Side-chain changes in a minibinder against an Rrf2 family transcriptional regulator

The target was an Rrf2 family transcriptional regulator from an Acidimicrobiia bacterium, possibly a single domain of the protein. The binder was a helical minibinder of 91 residues.

Target sequence: MRLELTSRTDLALRALRSLHDAGTRVKRADLAAELDTTPDFLARVVAPLVRQKWVTSERGPSGGYATDVSVASVSVFDLVAAIEGVPDESRCVLRSGPCDANERCALHDAWTRARNALTAELQTTRIID

Starting binder sequence: GHDSQDQNDNYSLSFLIYFILFALFIYFAAEDAIKKGMSKKEAKKMLKKAAKNMVKDFVPDFDINKDELLKFFDSIIEEEISFIFSIFKSS

This is the structural model for those sequences.
């Protein structure tokens, strides 16, 4: 739950935009070099994008990654959820474990309101435009 | 005022999301604290604890000095909580 998760979301966004701008299939090594990362780390980041069917992956000499047409409707929220997962809404922001239904932490409502406001903005912001 | 040391030519999307989330959190937490009759001192203390936990667990560790970021958040908490309490209590 550290730096790698944050870097993965940023790299995923840059990968999707680069593939979209290329308009063609790009080899893993070429895309990794363009994005200044390693092929192995890129592959880990792209795997959930393939699972979502936003990216197609082909093997062989003419293979590589390409975007699917569905990527045009992907929001920033969709991307973050695919890479980092949806946060557990029952978790207390103070890291004392789940909020007790009878003893909600003092910051629960503020945290929920902040997350909902940000989520609403991210759901209306597309990654490709 | 003093010059800001702004060397953030390479912002990541995730960093901006966490920064905006924290700013919204402070604002709503101050609003809730006032509605519950919490003192300004209690609100600042609780938010500084929350900021420490968020920076240690959620903020990327690459080119960011976490101690400097915590000092920045502490300063924002001090100024914004005092400002919000002044506005809401005066009306």

The site on the target comprised the N-terminal segment from Met1 to Leu13, helical residues around Val76, a loop from Glu89 to Arg95, and a largely helical stretch from Ala106 to Leu122. All structures and outcomes were computational predictions, and none was measured. Each variant was built on and compared with the best design up to that point, termed the working design.

1. L24F/F62Q changed binder Leu24, which lay against target Ala114 and Leu118 from helix 1, and Phe62, a loop residue without lasting target contact. The modelled interface improved, and the variant became the working design. Phe24 extended to target Ala117 and Glu121, binder Ile20 reached Leu118, and Gln62 remained unengaged. The ring probably covered the alanine-rich surface more fully, although neither change was tested alone.

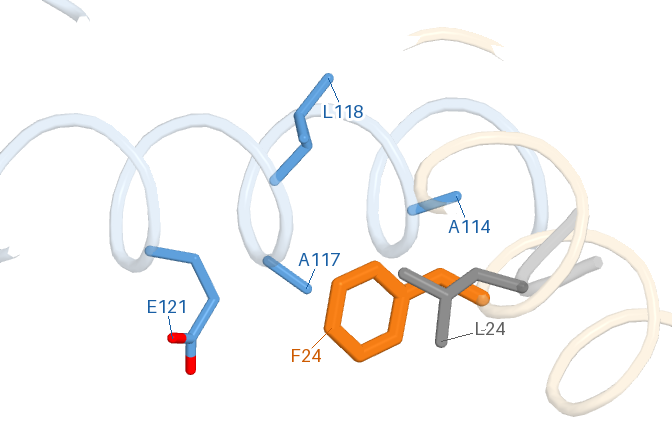
L24F near target Ala114, Ala117, Leu118 and Glu121, with the old side chain gray, the new one orange and target residues blue. These views use one predicted model apiece and draw its polar contacts as dashes; the text counts only contacts that most of the models share.

2. E31F replaced the helix 1 glutamate that formed a salt bridge with target Arg113. The predicted effect was strongly negative, and the change was discarded. The variant could not be placed reliably on the target. Phenylalanine cannot balance the charge of arginine, so the ion pair was probably important.

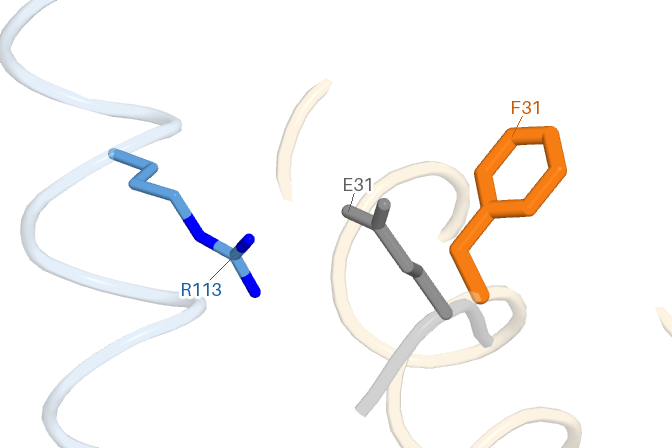
E31F beside target Arg113.

3. M54F altered a helix 2 methionine resting against target Trp111. Predicted binding was essentially unchanged, and the methionine stayed. Phe54 met the same tryptophan, while binder Asp57 gained a hydrogen bond to target Ser96. Either nonpolar side chain appeared adequate here.

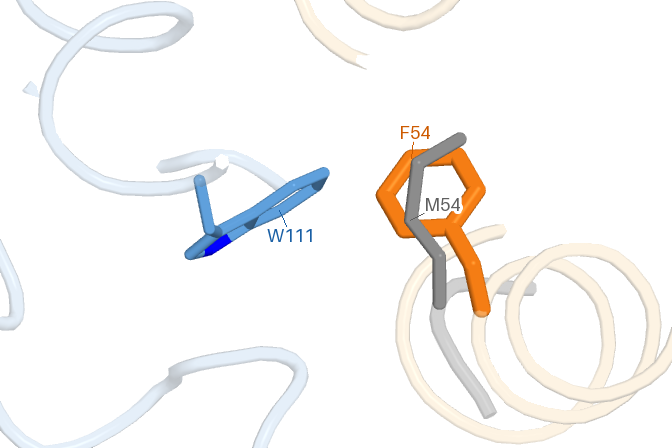
M54F beside target Trp111.

4. D32Y/D63H changed binder Asp32, another salt-bridge partner of target Arg113, and loop residue Asp63, which grazed target Leu5. The variant underperformed in silico and was set aside. Tyr32 lay against target Ala106, His63 against Ser7, and binder Phe25 reached Val93. These contacts may not have compensated for the lost ion pair, though the two changes were not separated.

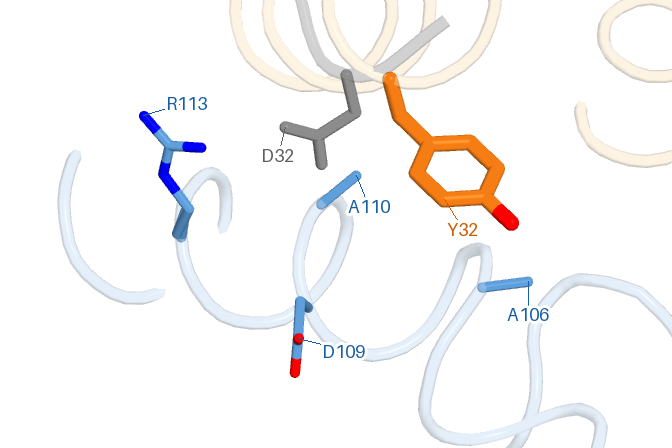
D32Y near target Ala106, Asp109, Ala110 and Arg113.

5. S14R lengthened a helix 1 serine that touched target Leu5 in the working design. This change was predicted to strengthen binding greatly and was carried forward. Arg14 ran along target Leu5, Thr6 and Ser7, hydrogen-bonded to the backbone of Leu5 and Thr6, and formed both a salt bridge and a backbone hydrogen bond with Asp10. Binder Leu13 also gained a backbone hydrogen bond to Asp10, and Leu21 reached target Leu3. Arginine's length and charged tip probably let it join the target's loop and adjoining helix in a way serine could not.

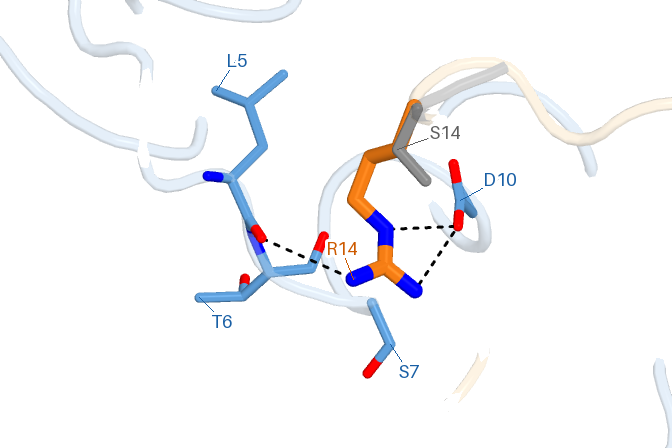
S14R near target Leu5, Thr6, Ser7 and Asp10.

6. L69V/I81V shortened two helix 3 residues, neither in persistent contact with the target. The modelled interface deteriorated sharply, and both changes were dropped. The valines also stayed clear of the target. Binder Phe28 gained a backbone hydrogen bond to Arg113, but binder Leu13 lost target Val76, and Arg14 lost its Ser7 contact and its hydrogen bond to Thr6. Looser packing within the binder may have shifted helix 1, although the contacts did not establish a cause.

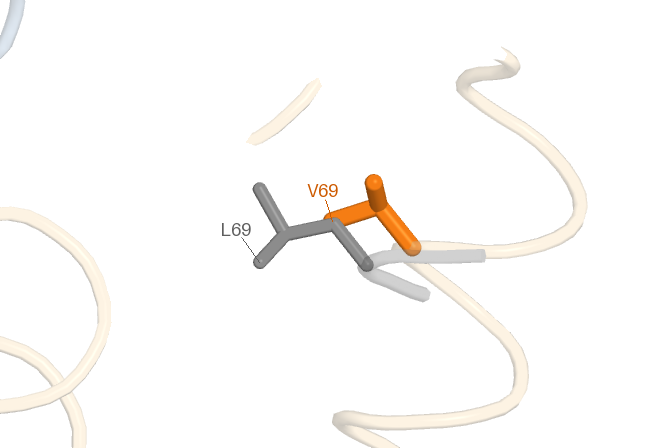
L69V, with the earlier binder superposed on the new pose and no target residue close enough to draw.

7. I17V/M46K changed binder Ile17, which nestled among target Leu5, Leu118 and Leu122, and Met46, which met target Leu107 from helix 2. The variant underperformed severely in silico and was not kept. No dependable binding mode emerged. Valine may have underfilled the leucine cluster, or lysine may have brought charge to a nonpolar contact.

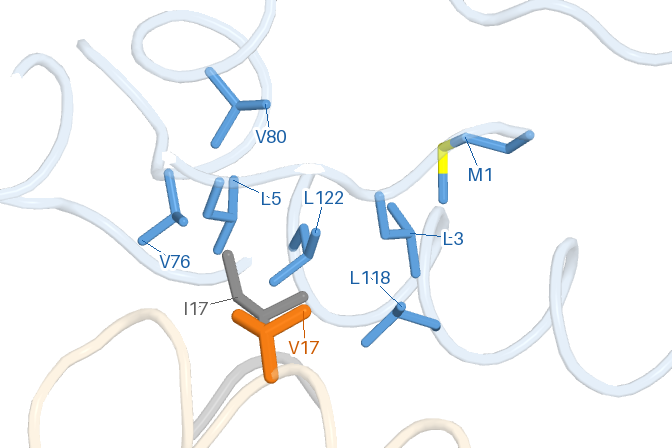
I17V near target Leu3, Leu5, Val76, Val80, Leu118 and Leu122.

8. Y18I replaced a helix 1 tyrosine that hydrogen-bonded to the backbone of target Leu3 and Leu5. The change was predicted to weaken binding greatly, so the tyrosine was retained. Ile18 made no lasting contact, and binder Arg14 lost its hydrogen bond to Thr6. Lacking the reach and hydroxyl of tyrosine, isoleucine probably left the target's N-terminal loop less well held.

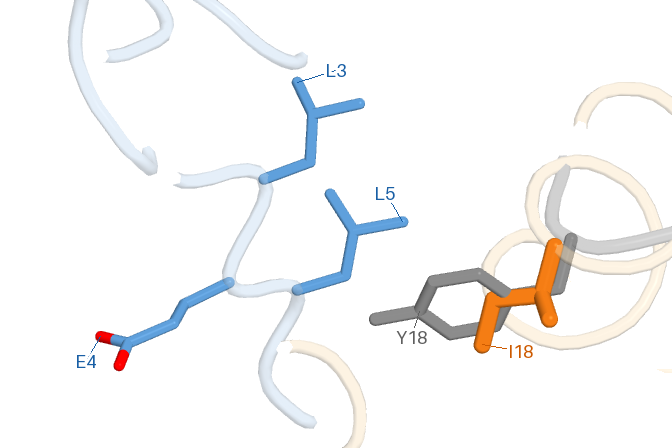
Y18I near target Leu3, Glu4 and Leu5.

9. L13F/R14Y/F22Y/F28Y changed four helix 1 residues. Binder Leu13 had touched target Thr9, Leu13 and Val76, Arg14 had bridged the N-terminal loop and Asp10, Phe22 had been unengaged, and Phe28 had covered Ala110, Arg113, Ala114 and Ala117. The predicted effect was strongly negative, and the working design stood. The complex could not be modelled with confidence. Loss of the arginine's charge was a plausible contributor, but was not isolated.

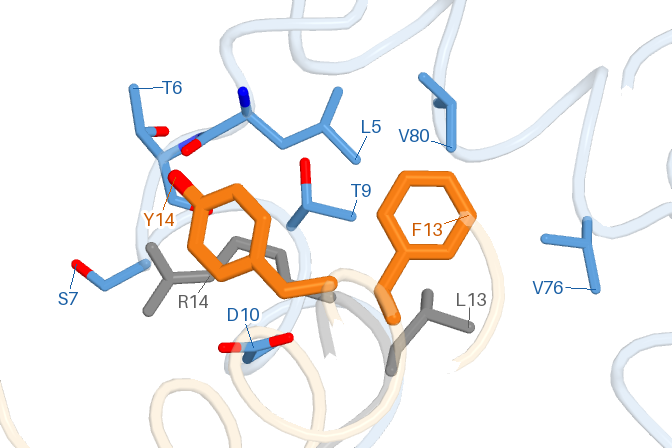
R14Y and L13F, superposed on the earlier pose, near target Leu5, Thr6, Thr9, Asp10 and Val76.

10. Y18N/L21E/A29R/F58Q changed binder Tyr18, the partner of the target's loop backbone, and Leu21, which sat among target Leu3, Trp111, Ala114, Arg115 and Leu118. It also changed Ala29, which brushed target Ala110, and Phe58, which met Leu3. The modelled interface deteriorated severely, and the variant was rejected. Its placement was uncertain. Burying a carboxylate at position 21 was probably costly, and asparagine may have been too short to replace the tyrosine.

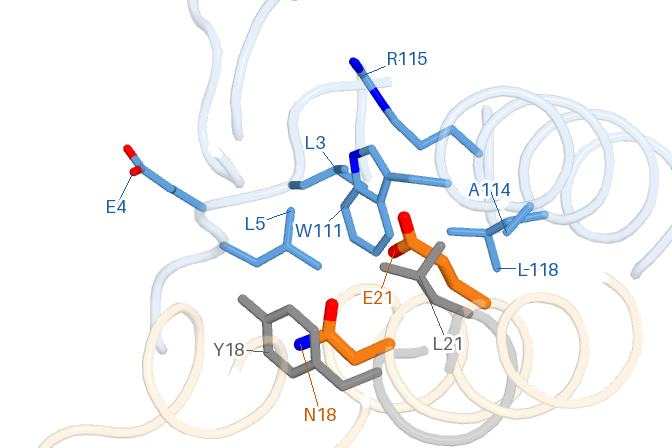
L21E and Y18N, superposed on the earlier pose, near target Leu3, Leu5, Trp111, Ala114 and Leu118.

11. R14N/A29W/A50S/D57N replaced binder Arg14, the partner of target Asp10, along with Ala29, Ala50 and Asp57, which lay at the margins of target Ala110, Leu107 and Ser96, respectively. The set was predicted to weaken binding greatly and was abandoned. No reliable complex was obtained. Asparagine lacks the reach and charge of arginine, though crowding by the new tryptophan may also have contributed.

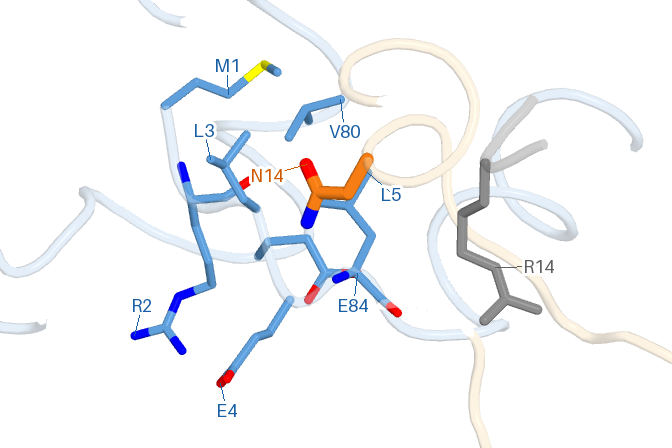
R14N, superposed on the earlier pose, near target Met1 to Leu5, Val80 and Glu84.

12. F28M/F58W exchanged binder Phe28, which spread over the target helix from Ala110 to Ala117, and Phe58, which touched target Leu3. The variant underperformed by a wide margin in silico, and both phenylalanines stayed. Its position on the target was unresolved. Flexible methionine may have covered the shallow surface poorly, or tryptophan may have been too bulky.

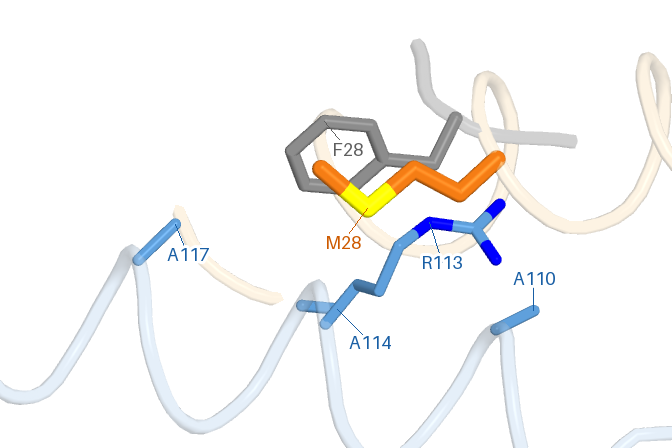
F28M near target Ala110, Arg113, Ala114 and Ala117.

13. L13F, now made alone, enlarged the binder leucine that touched target Thr9, Leu13 and Val76 and formed a backbone hydrogen bond with Asp10. The predicted effect was negative, and the leucine was kept. Phe13 retained those neighbors but lost the hydrogen bond, suggesting that the ring displaced this end of helix 1. The milder decline than in variant 9 implied that the other changes there had added to the cost.

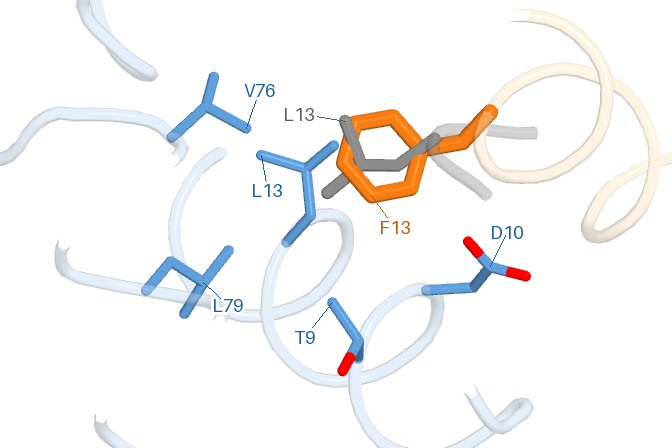
L13F near target Thr9, Asp10, Leu13, Val76 and Leu79.

14. I20R/F25L/M54L/S86K changed binder Ile20, which touched target Leu118; Phe25, which met Leu107, Ala110 and Trp111; Met54, also beside Trp111; and Ser86, an unengaged helix 3 residue. The modelled interface improved, and all four changes entered the working design. Arg20 kept the Leu118 contact and added a salt bridge with target Glu121. Leu25 retained Ala110 and Trp111, Leu54 retained Trp111, and Lys86 remained unengaged. Binder Lys49, Ala50 and Pro60 newly reached target Leu94, Val93 and Glu4, respectively. The added ion pair and closer approach to the target's loops may both have helped, but no single change could be credited.

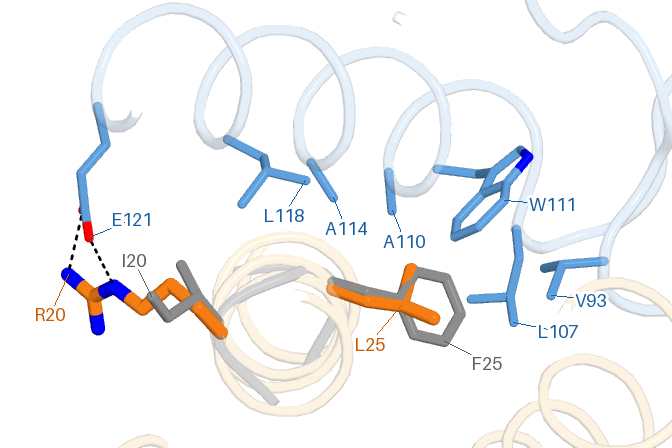
F25L and I20R near target Leu107, Ala110, Trp111, Leu118 and Glu121.

15. L21P replaced the helix 1 leucine seated among target Leu3, Trp111, Ala114, Arg115 and Leu118. It was predicted to weaken binding severely and was not adopted. No credible arrangement of the complex was found. Proline probably both distorted the helix and vacated a central nonpolar contact.

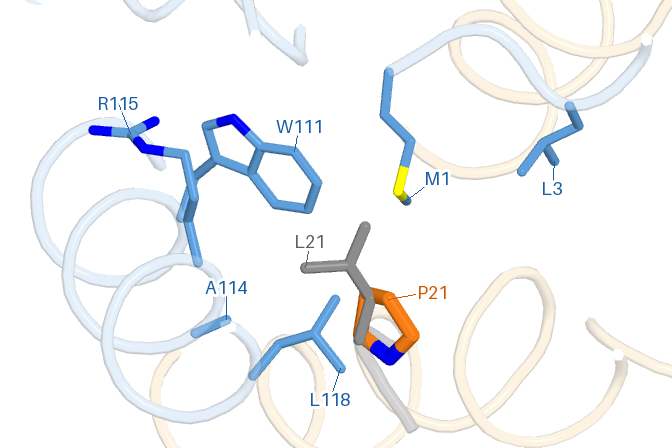
L21P near target Leu3, Trp111, Ala114, Arg115 and Leu118.

16. L13V/R14Y/L25M/Q62F changed binder Leu13, beside target Leu13 and Val76; Arg14, paired with Asp10; and Leu25, against Ala110 and Trp111. It also reverted Gln62, which by then touched target Thr6 and hydrogen-bonded to the Ser7 backbone. The predicted effect was strongly negative, leaving the working design in place. The model gave no trustworthy binding mode. Removing polar partners of the target's N-terminal segment at both 14 and 62 was a possible cause.

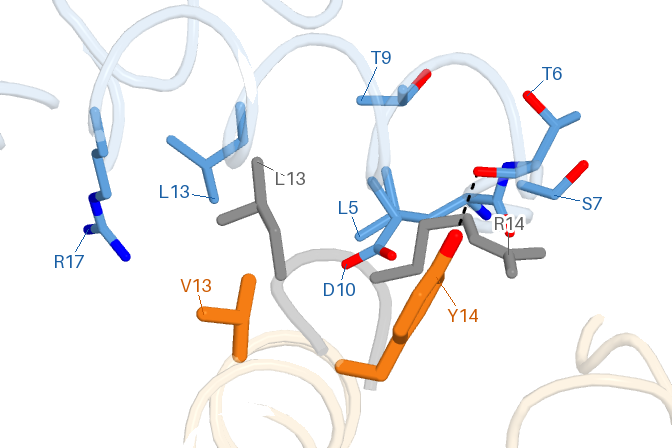
R14Y and L13V, superposed on the earlier pose, near target Leu5, Thr6, Ser7, Asp10 and Leu13.

17. R14A/M46L/F58S/F72Y changed binder Arg14, still bonded to the N-terminal loop and Asp10; Met46, against target Leu94 and Leu107; Phe58, now among Leu3, Glu89, Arg91, Val93 and Trp111; and the unengaged Phe72. The variant underperformed in silico and was not retained. Ala14 kept only target Leu5, Leu46 met Ala106 and Leu107, Ser58 merely skimmed the N-terminus, and Tyr72 stayed unengaged. Binder Asp63 gained Thr6 and Ser7, while Leu21 lost Leu3 and Pro60 lost Glu4. The two truncations probably contributed, yet the decline was smaller than in the other variants replacing Arg14, which the contacts did not explain.

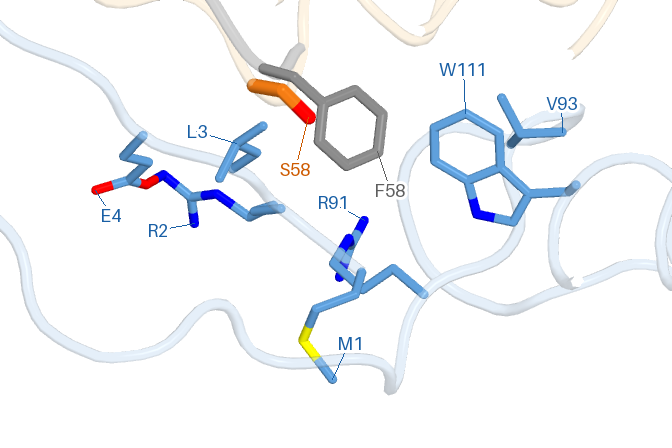
F58S near target Leu3, Glu4, Arg91, Val93 and Trp111.

The best design overall was variant 14, which carried S14R/I20R/L24F/F25L/M54L/F62Q/S86K. It far outperformed the starting binder in silico, and its interface was modelled with confidence.

Final binder sequence: GHDSQDQNDNYSLRFLIYFRLFAFLIYFAAEDAIKKGMSKKEAKKMLKKAAKNLVKDFVPDQDINKDELLKFFDSIIEEEISFIFKIFKSS

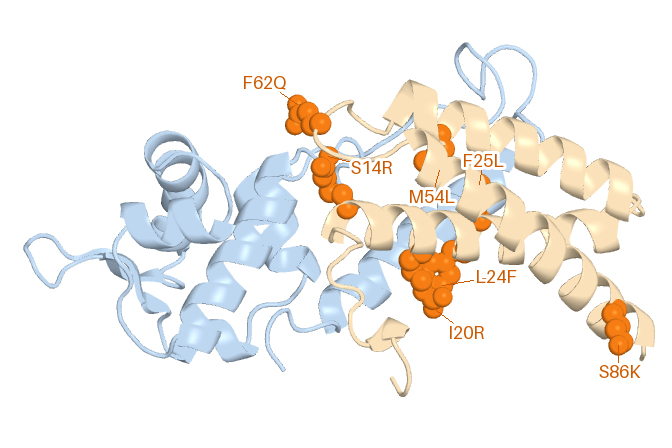
The final complex, with the target pale blue, the binder pale orange and side chains that differ from the start as orange spheres.

Taken together, the predictions favored a nonpolar face on binder helix 1 with polar anchors around it. Ile17 and Leu21 filled the leucine-rich center, Phe24 and Phe28 covered the alanines of the target helix, and leucine suited position 13 better than phenylalanine. Target Trp111 accepted several nonpolar side chains at binder positions 25 and 54, while Met46 and Phe58 extended the interface to the loop around target Val93.

Among the polar anchors, single changes gave the clearest support for binder Arg14 against target Asp10 and the N-terminal backbone, Tyr18 against that same backbone, and an acidic residue at 31 against Arg113. Binder Asp32 opposite Arg113, Arg20 opposite Glu121 and Gln62 beside Ser7 were supported only by combined changes. The predictions disfavored removing these anchors or placing proline at position 21. Less certainly, they also disfavored charge at positions 21 and 46, a smaller residue at 17, and shortening helix 3 side chains that never touched the target.